The target was the arsenical resistance operon transcriptional repressor ArsD, from Lentisphaerota.

Target sequence: MKTLKIYDPPMCCSTGVCGPSVNSELVSFAGTVNGLKKAGINVERYNLSQQPQAFVMNPEVQRFLKEKGQQGLPIIFFNDDVAFEGRYPSRQELLDIVNIDSFPSENCKCKEGSKCCSGN

Starting nanobody, numbered sequentially: EVQLVESGGGLVQPGGSLRLSCAASGVTFEYNTMGWFRQAPGKGREFVATHSRGYVTDRTNYADSVKGRFTISRDNAGNSVYLQMNSLRAEDTAVYYCLFRPPRGAYSPGPYQYWGQGTQVTVSS

Every structure here, and every gain, loss or tie, was computed rather than measured.

## Variant 1: p.Arg104Val

In the binder's CDR3, Arg104 made a backbone-to-backbone hydrogen bond with target Ala83 and lay against Phe84. With valine there, the complex was predicted to be far more stable, and this variant became the template. Val104 kept those contacts and extended the backbone pairing to target Glu85. A compact, β-branched side chain probably suited pairing with this target strand.

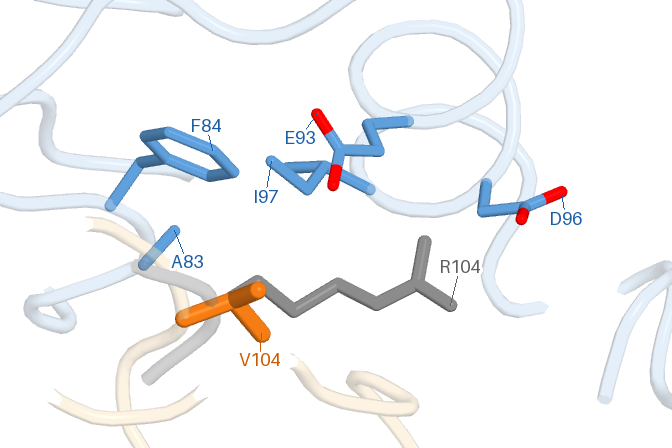
The p.Arg104Val replacement, old side chain gray and new orange, with target Ala83, Phe84 and Glu93 in blue. The close-ups each come from a single predicted structure, whose polar contacts are dashed; the text goes by what most predictions agree on, which may be fewer bonds.

## Variant 2: p.Pro103Ile

Binder Pro103 rested on target Val82 and Glu85. Against the template, isoleucine was computed to be about equivalent and was not kept. Ile103 also reached target Phe84, but either nonpolar residue apparently served.

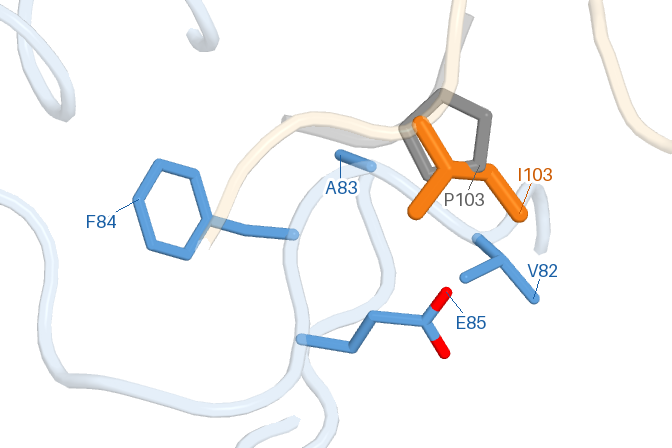
The p.Pro103Ile replacement beside target Val82, Phe84 and Glu85.

## Variant 3: p.Gln113Asn

Gln113, in CDR3, touched target Phe103. For the asparagine variant, binding was expected to be stronger, and it became the template. Asn113 hydrogen-bonded to the backbone of target Asp96, suggesting that the shorter side chain placed its amide more usefully.

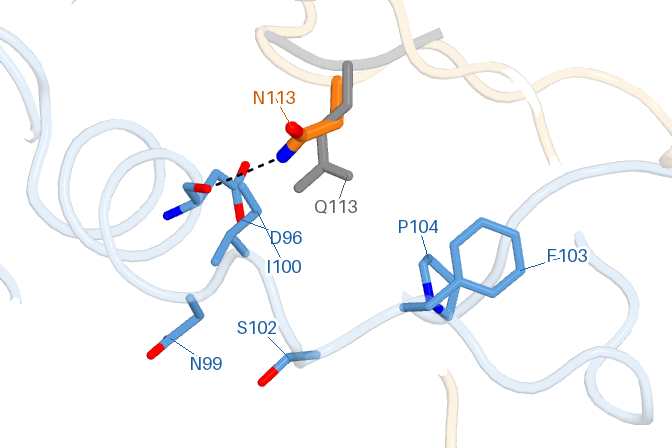
The p.Gln113Asn replacement with target Asp96, Ile100 and Phe103.

## Variant 4: p.Tyr31Trp

Tyr31, in CDR1, hydrogen-bonded to target Glu67. Once the binder acquired tryptophan, the modelled complex was far less stable. Trp31 lay against target Val82 and Glu85 instead, while binder Thr33 lost its bond to target Asp81 and binder Tyr55 lost some packing. The larger ring may have disturbed its neighbors.

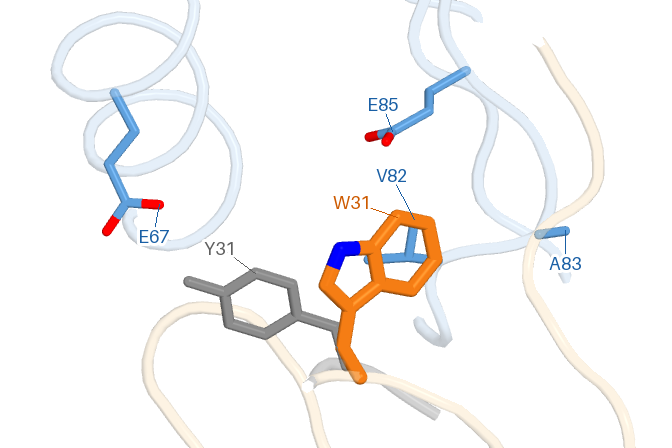
The p.Tyr31Trp replacement with target Glu67, Val82 and Glu85.

## Variant 5: p.Val104Arg + p.Tyr107Ser + p.Asn113Gln

Binder Val104 paired with the target strand, Tyr107 touched target Lys68, Glu85 and Gly86, and Asn113 bonded to target Asp96. Compared with the template, the combination was predicted to be far worse.

The binder shifted. Arg104 kept the pairing and added a salt bridge to target Glu93, but Ser107 made no lasting contact and Gln113 only grazed target Pro104. Undoing earlier gains and removing an aromatic ring could each have contributed.

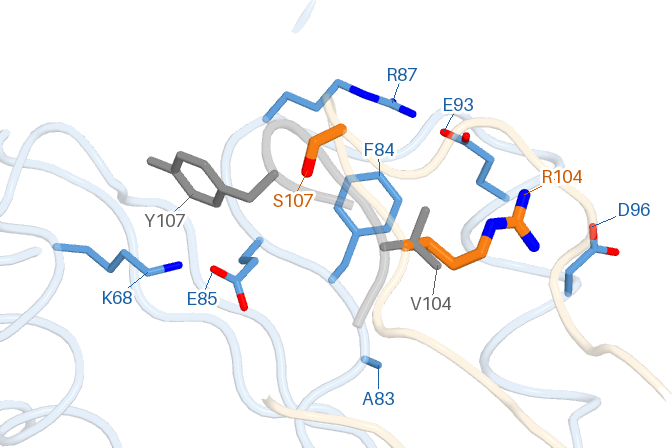
The p.Val104Arg + p.Tyr107Ser replacements with target Lys68, Phe84, Glu85 and Glu93.

## Variant 6: p.Thr57Asp + p.Arg101Ile + p.Pro102Ile

The backbone of binder Thr57 bonded to target Glu60. Binder Arg101 bonded to the target backbone at Ile97 and touched Ile100, while binder Pro102 brushed target Ala83. This variant was expected to bind far more weakly than the template, and could not be placed reliably. Aspartate might have repelled Glu60, or the isoleucines might have reshaped CDR3, but their effects were inseparable.

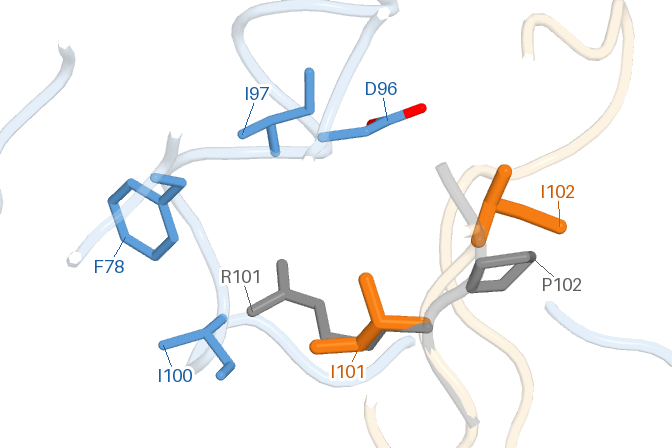
The p.Arg101Ile + p.Pro102Ile replacements, overlaid on the template's pose, with target Phe78, Asp96, Ile97 and Ile100.

## Variant 7: p.Thr57Ser

Thr57, in CDR2, held target Glu60 through its own backbone. With serine, the complex was predicted to be about as stable as before, and the template stood. Ser57 kept that bond, which presumably did not need threonine's methyl group.

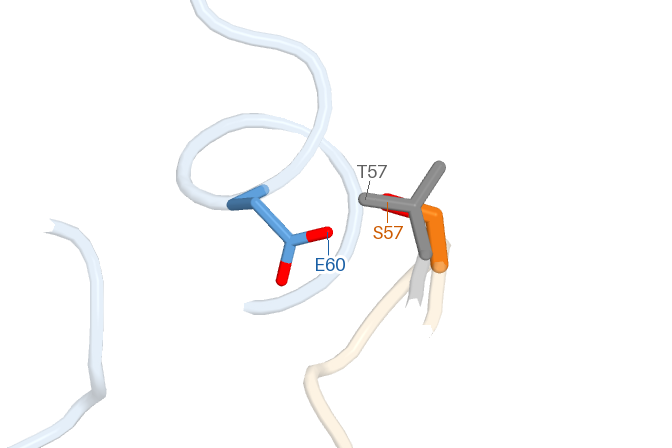
The p.Thr57Ser replacement beside target Glu60.

## Variant 8: p.Pro111Lys

Pro111, in CDR3, had no persistent contact with the target. Relative to the template, lysine was computed to be worse. Lys111 found no partner either, and binder Pro103 lost its packing against target Glu85. The contacts explained little, though proline may have restrained the loop.

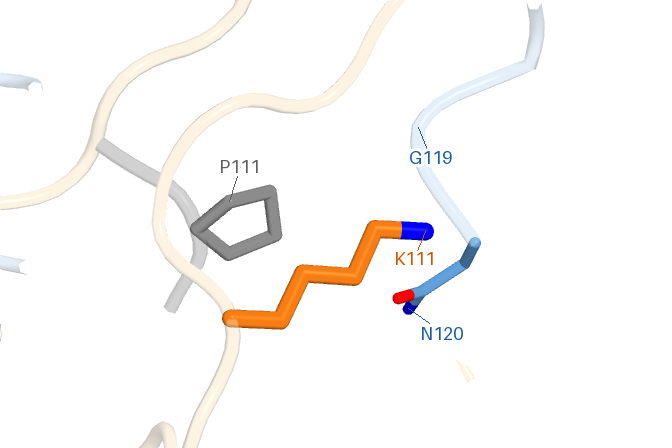
The p.Pro111Lys replacement with target Gly119 and Asn120.

## Variant 9: p.Val104Tyr

Binder Val104 paired with target Ala83 and Glu85 and leaned on Phe84. For the tyrosine variant, expected binding was weaker than the template's. Tyr104 preserved these contacts, but binder Arg59 and Asn113 lost their bonds to the target backbone at Asp80 and Asp96, respectively. Accommodating the ring may have strained the fit elsewhere.

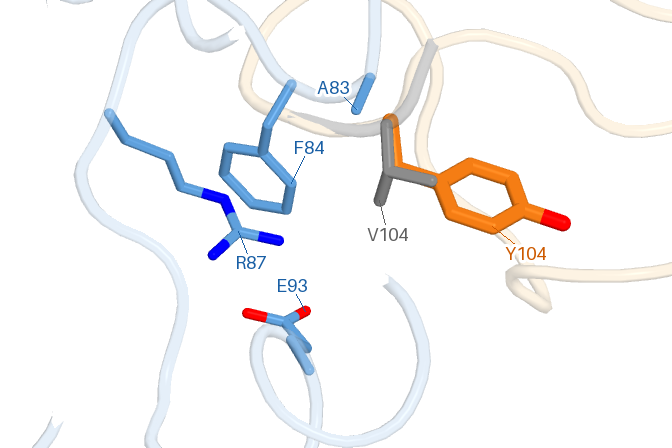
The p.Val104Tyr replacement with target Ala83, Phe84, Arg87 and Glu93.

## Variant 10: p.Tyr55Asn

Tyr55, in CDR2, nestled among target Glu60, Arg63, Phe64, Glu67 and Val82, hydrogen-bonding to Glu85 and, through its backbone, to Glu60. With asparagine, the predicted complex was far less stable. No dependable binding arrangement emerged, probably because a small amide could not bridge the target's helix and strand as the ring had.

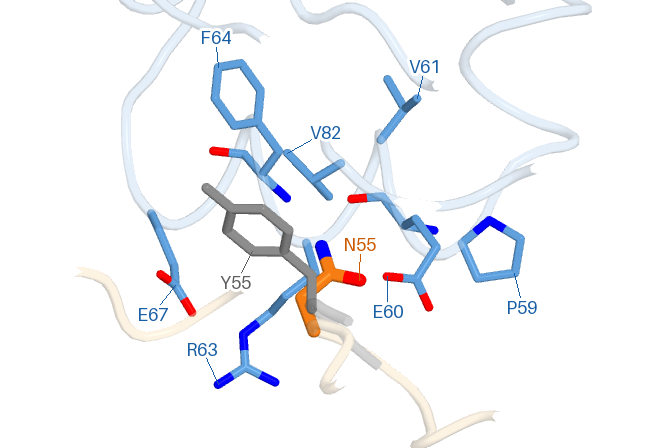
The p.Tyr55Asn replacement, overlaid on the template's pose, with target Glu60, Arg63, Phe64, Glu67 and Val82.

## Variant 11: p.Thr33His

Thr33, in CDR1, hydrogen-bonded to target Asp81. Set against the template, histidine was predicted to be worse. His33 merely rested against Asp81 and bonded to the backbone of target Val82, which lost contact with binder Pro103. A small hydroxyl seemed the better partner for the carboxylate.

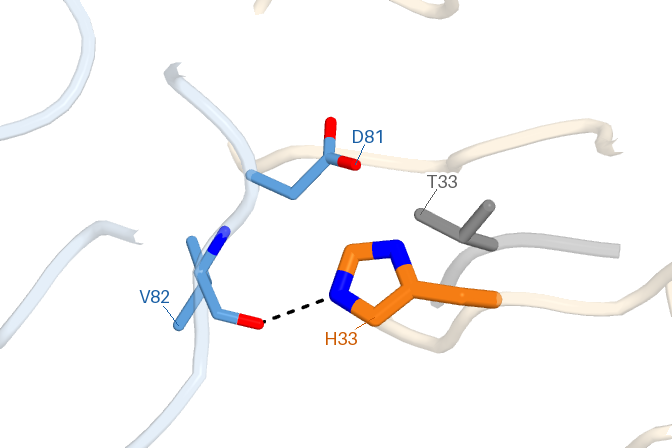
The p.Thr33His replacement beside target Asp81 and Val82.

## Variant 12: p.Glu30Ser + p.Asn32Gly + p.Pro103Ile

In CDR1, Glu30 and Asn32 had no lasting target contacts, while binder Pro103 touched target Val82 and Glu85. This variant was expected to bind more strongly, and it became the template.

Ser30 and Gly32 also lacked steady partners, and Ile103 kept proline's. Binder Tyr107 gained contacts with target Phe64 and Gly72, and binder Ala106 with target Arg87, although binder Tyr31 and Tyr55 gave up contacts. Removing a negative charge near an acidic surface, or letting the loops resettle, might have helped. No replacement could be credited individually, and isoleucine alone had been neutral on an earlier template.

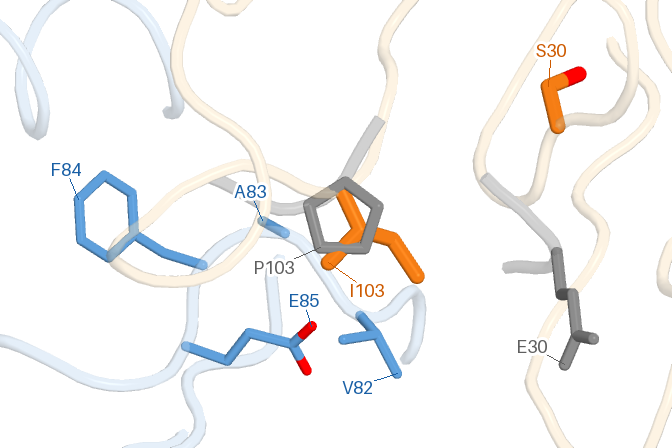
The p.Glu30Ser + p.Pro103Ile replacements with target Val82, Phe84 and Glu85.

## Variant 13: p.Tyr55Glu + p.Arg101Lys + p.Val104Glu

Binder Tyr55 contacted target Glu60, Arg63, Val82 and Glu85. In CDR3, Arg101 engaged target Asp96, Ile97 and Ile100, and Val104 paired with the target strand. With these replacements, the modelled complex was far less stable, and the binder's placement was uncertain. The acidic target plausibly repelled the new glutamates, though losing tyrosine's ring or arginine's hydrogen bonds could also have mattered.

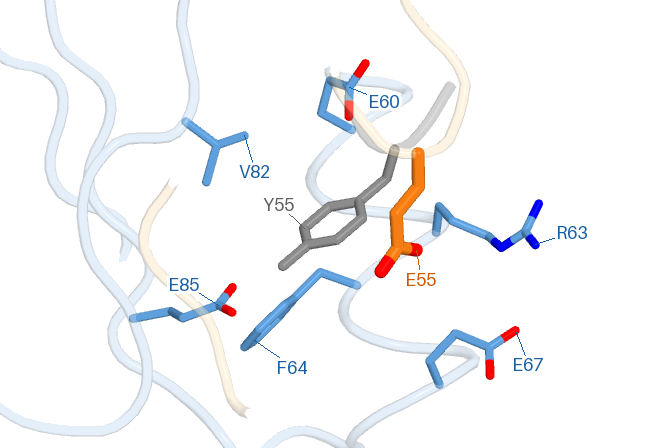
The p.Tyr55Glu replacement, overlaid on the template's pose, with target Glu60, Arg63, Glu67 and Glu85.

## Variant 14: p.Ala106Met

Ala106, in CDR3, paired backbones with target Glu85 and touched Gly86 and Arg87. Against the template, methionine was computed to be roughly equivalent and was not adopted. Met106 made the same contacts, suggesting that extra length added little.

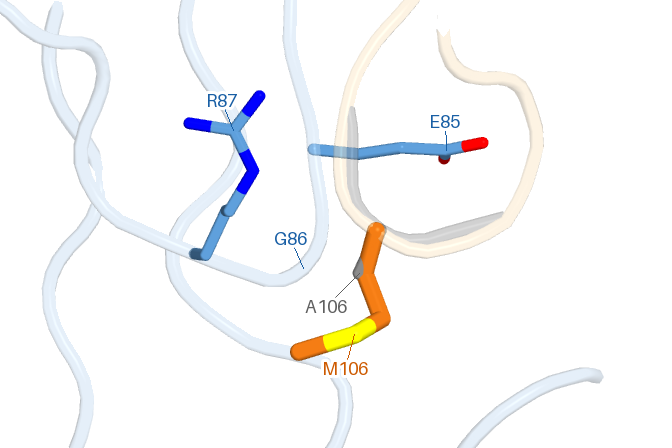
The p.Ala106Met replacement beside target Glu85, Gly86 and Arg87.

## Variant 15: p.Thr57Ser

In this template, binder Thr57 bonded to target Glu60 through its side chain as well as its backbone. For the serine variant, expected binding was on par with the template's, so threonine stayed. Ser57 retained only the backbone bond, implying that the side-chain bond contributed little.

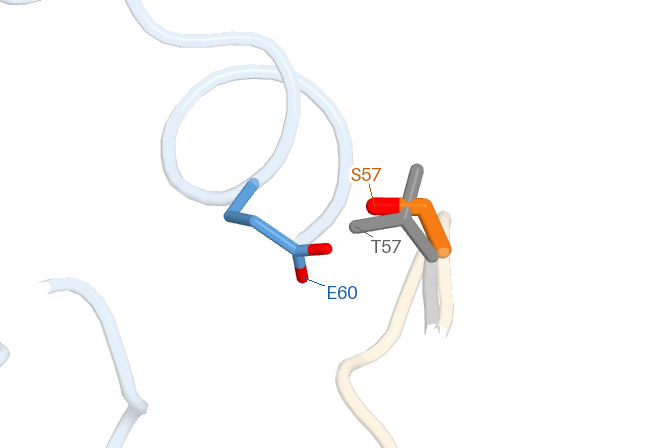
The p.Thr57Ser replacement with target Glu60.

## What the predictions favored

The best design carried p.Glu30Ser + p.Asn32Gly + p.Pro103Ile + p.Arg104Val + p.Gln113Asn. It had a confidently modelled interface and was predicted to be far better than the starting nanobody.

Final sequence: EVQLVESGGGLVQPGGSLRLSCAASGVTFSYGTMGWFRQAPGKGREFVATHSRGYVTDRTNYADSVKGRFTISRDNAGNSVYLQMNSLRAEDTAVYYCLFRPIVGAYSPGPYNYWGQGTQVTVSS

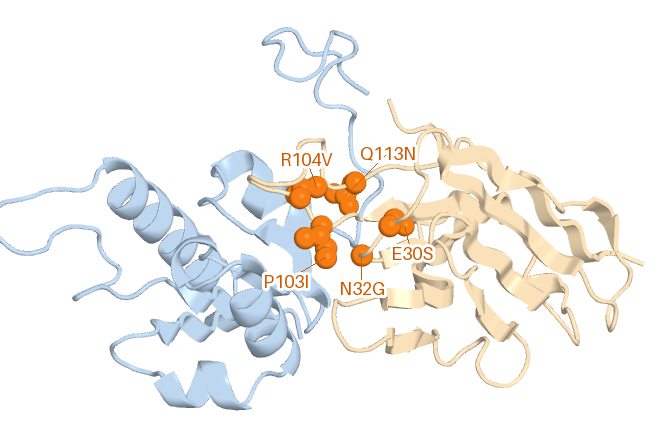
The final complex, target pale blue and binder pale orange, with side chains that differ from the start as orange spheres.

The predictions favored a CDR3 whose backbone paired, at positions 104 and 106, with the target's Ala83 to Glu85 strand. Compact valine suited 104, while 103 accepted proline or isoleucine and 106 alanine or methionine. Elsewhere on the binder, they favored aromatic Tyr55 between helix and strand, a small hydroxyl at 33 for target Asp81, threonine or serine at 57, and a short amide at 113 for the backbone of target Asp96. Binder Arg101 and Tyr107 also carried the interface, though neither was replaced alone.

The predictions disfavored larger rings at binder positions 31, 33 and 104, a small polar residue at 55, and lysine in place of Pro111. Combinations that added acidic residues against this already acidic surface also fared badly, although charge was never isolated as the cause.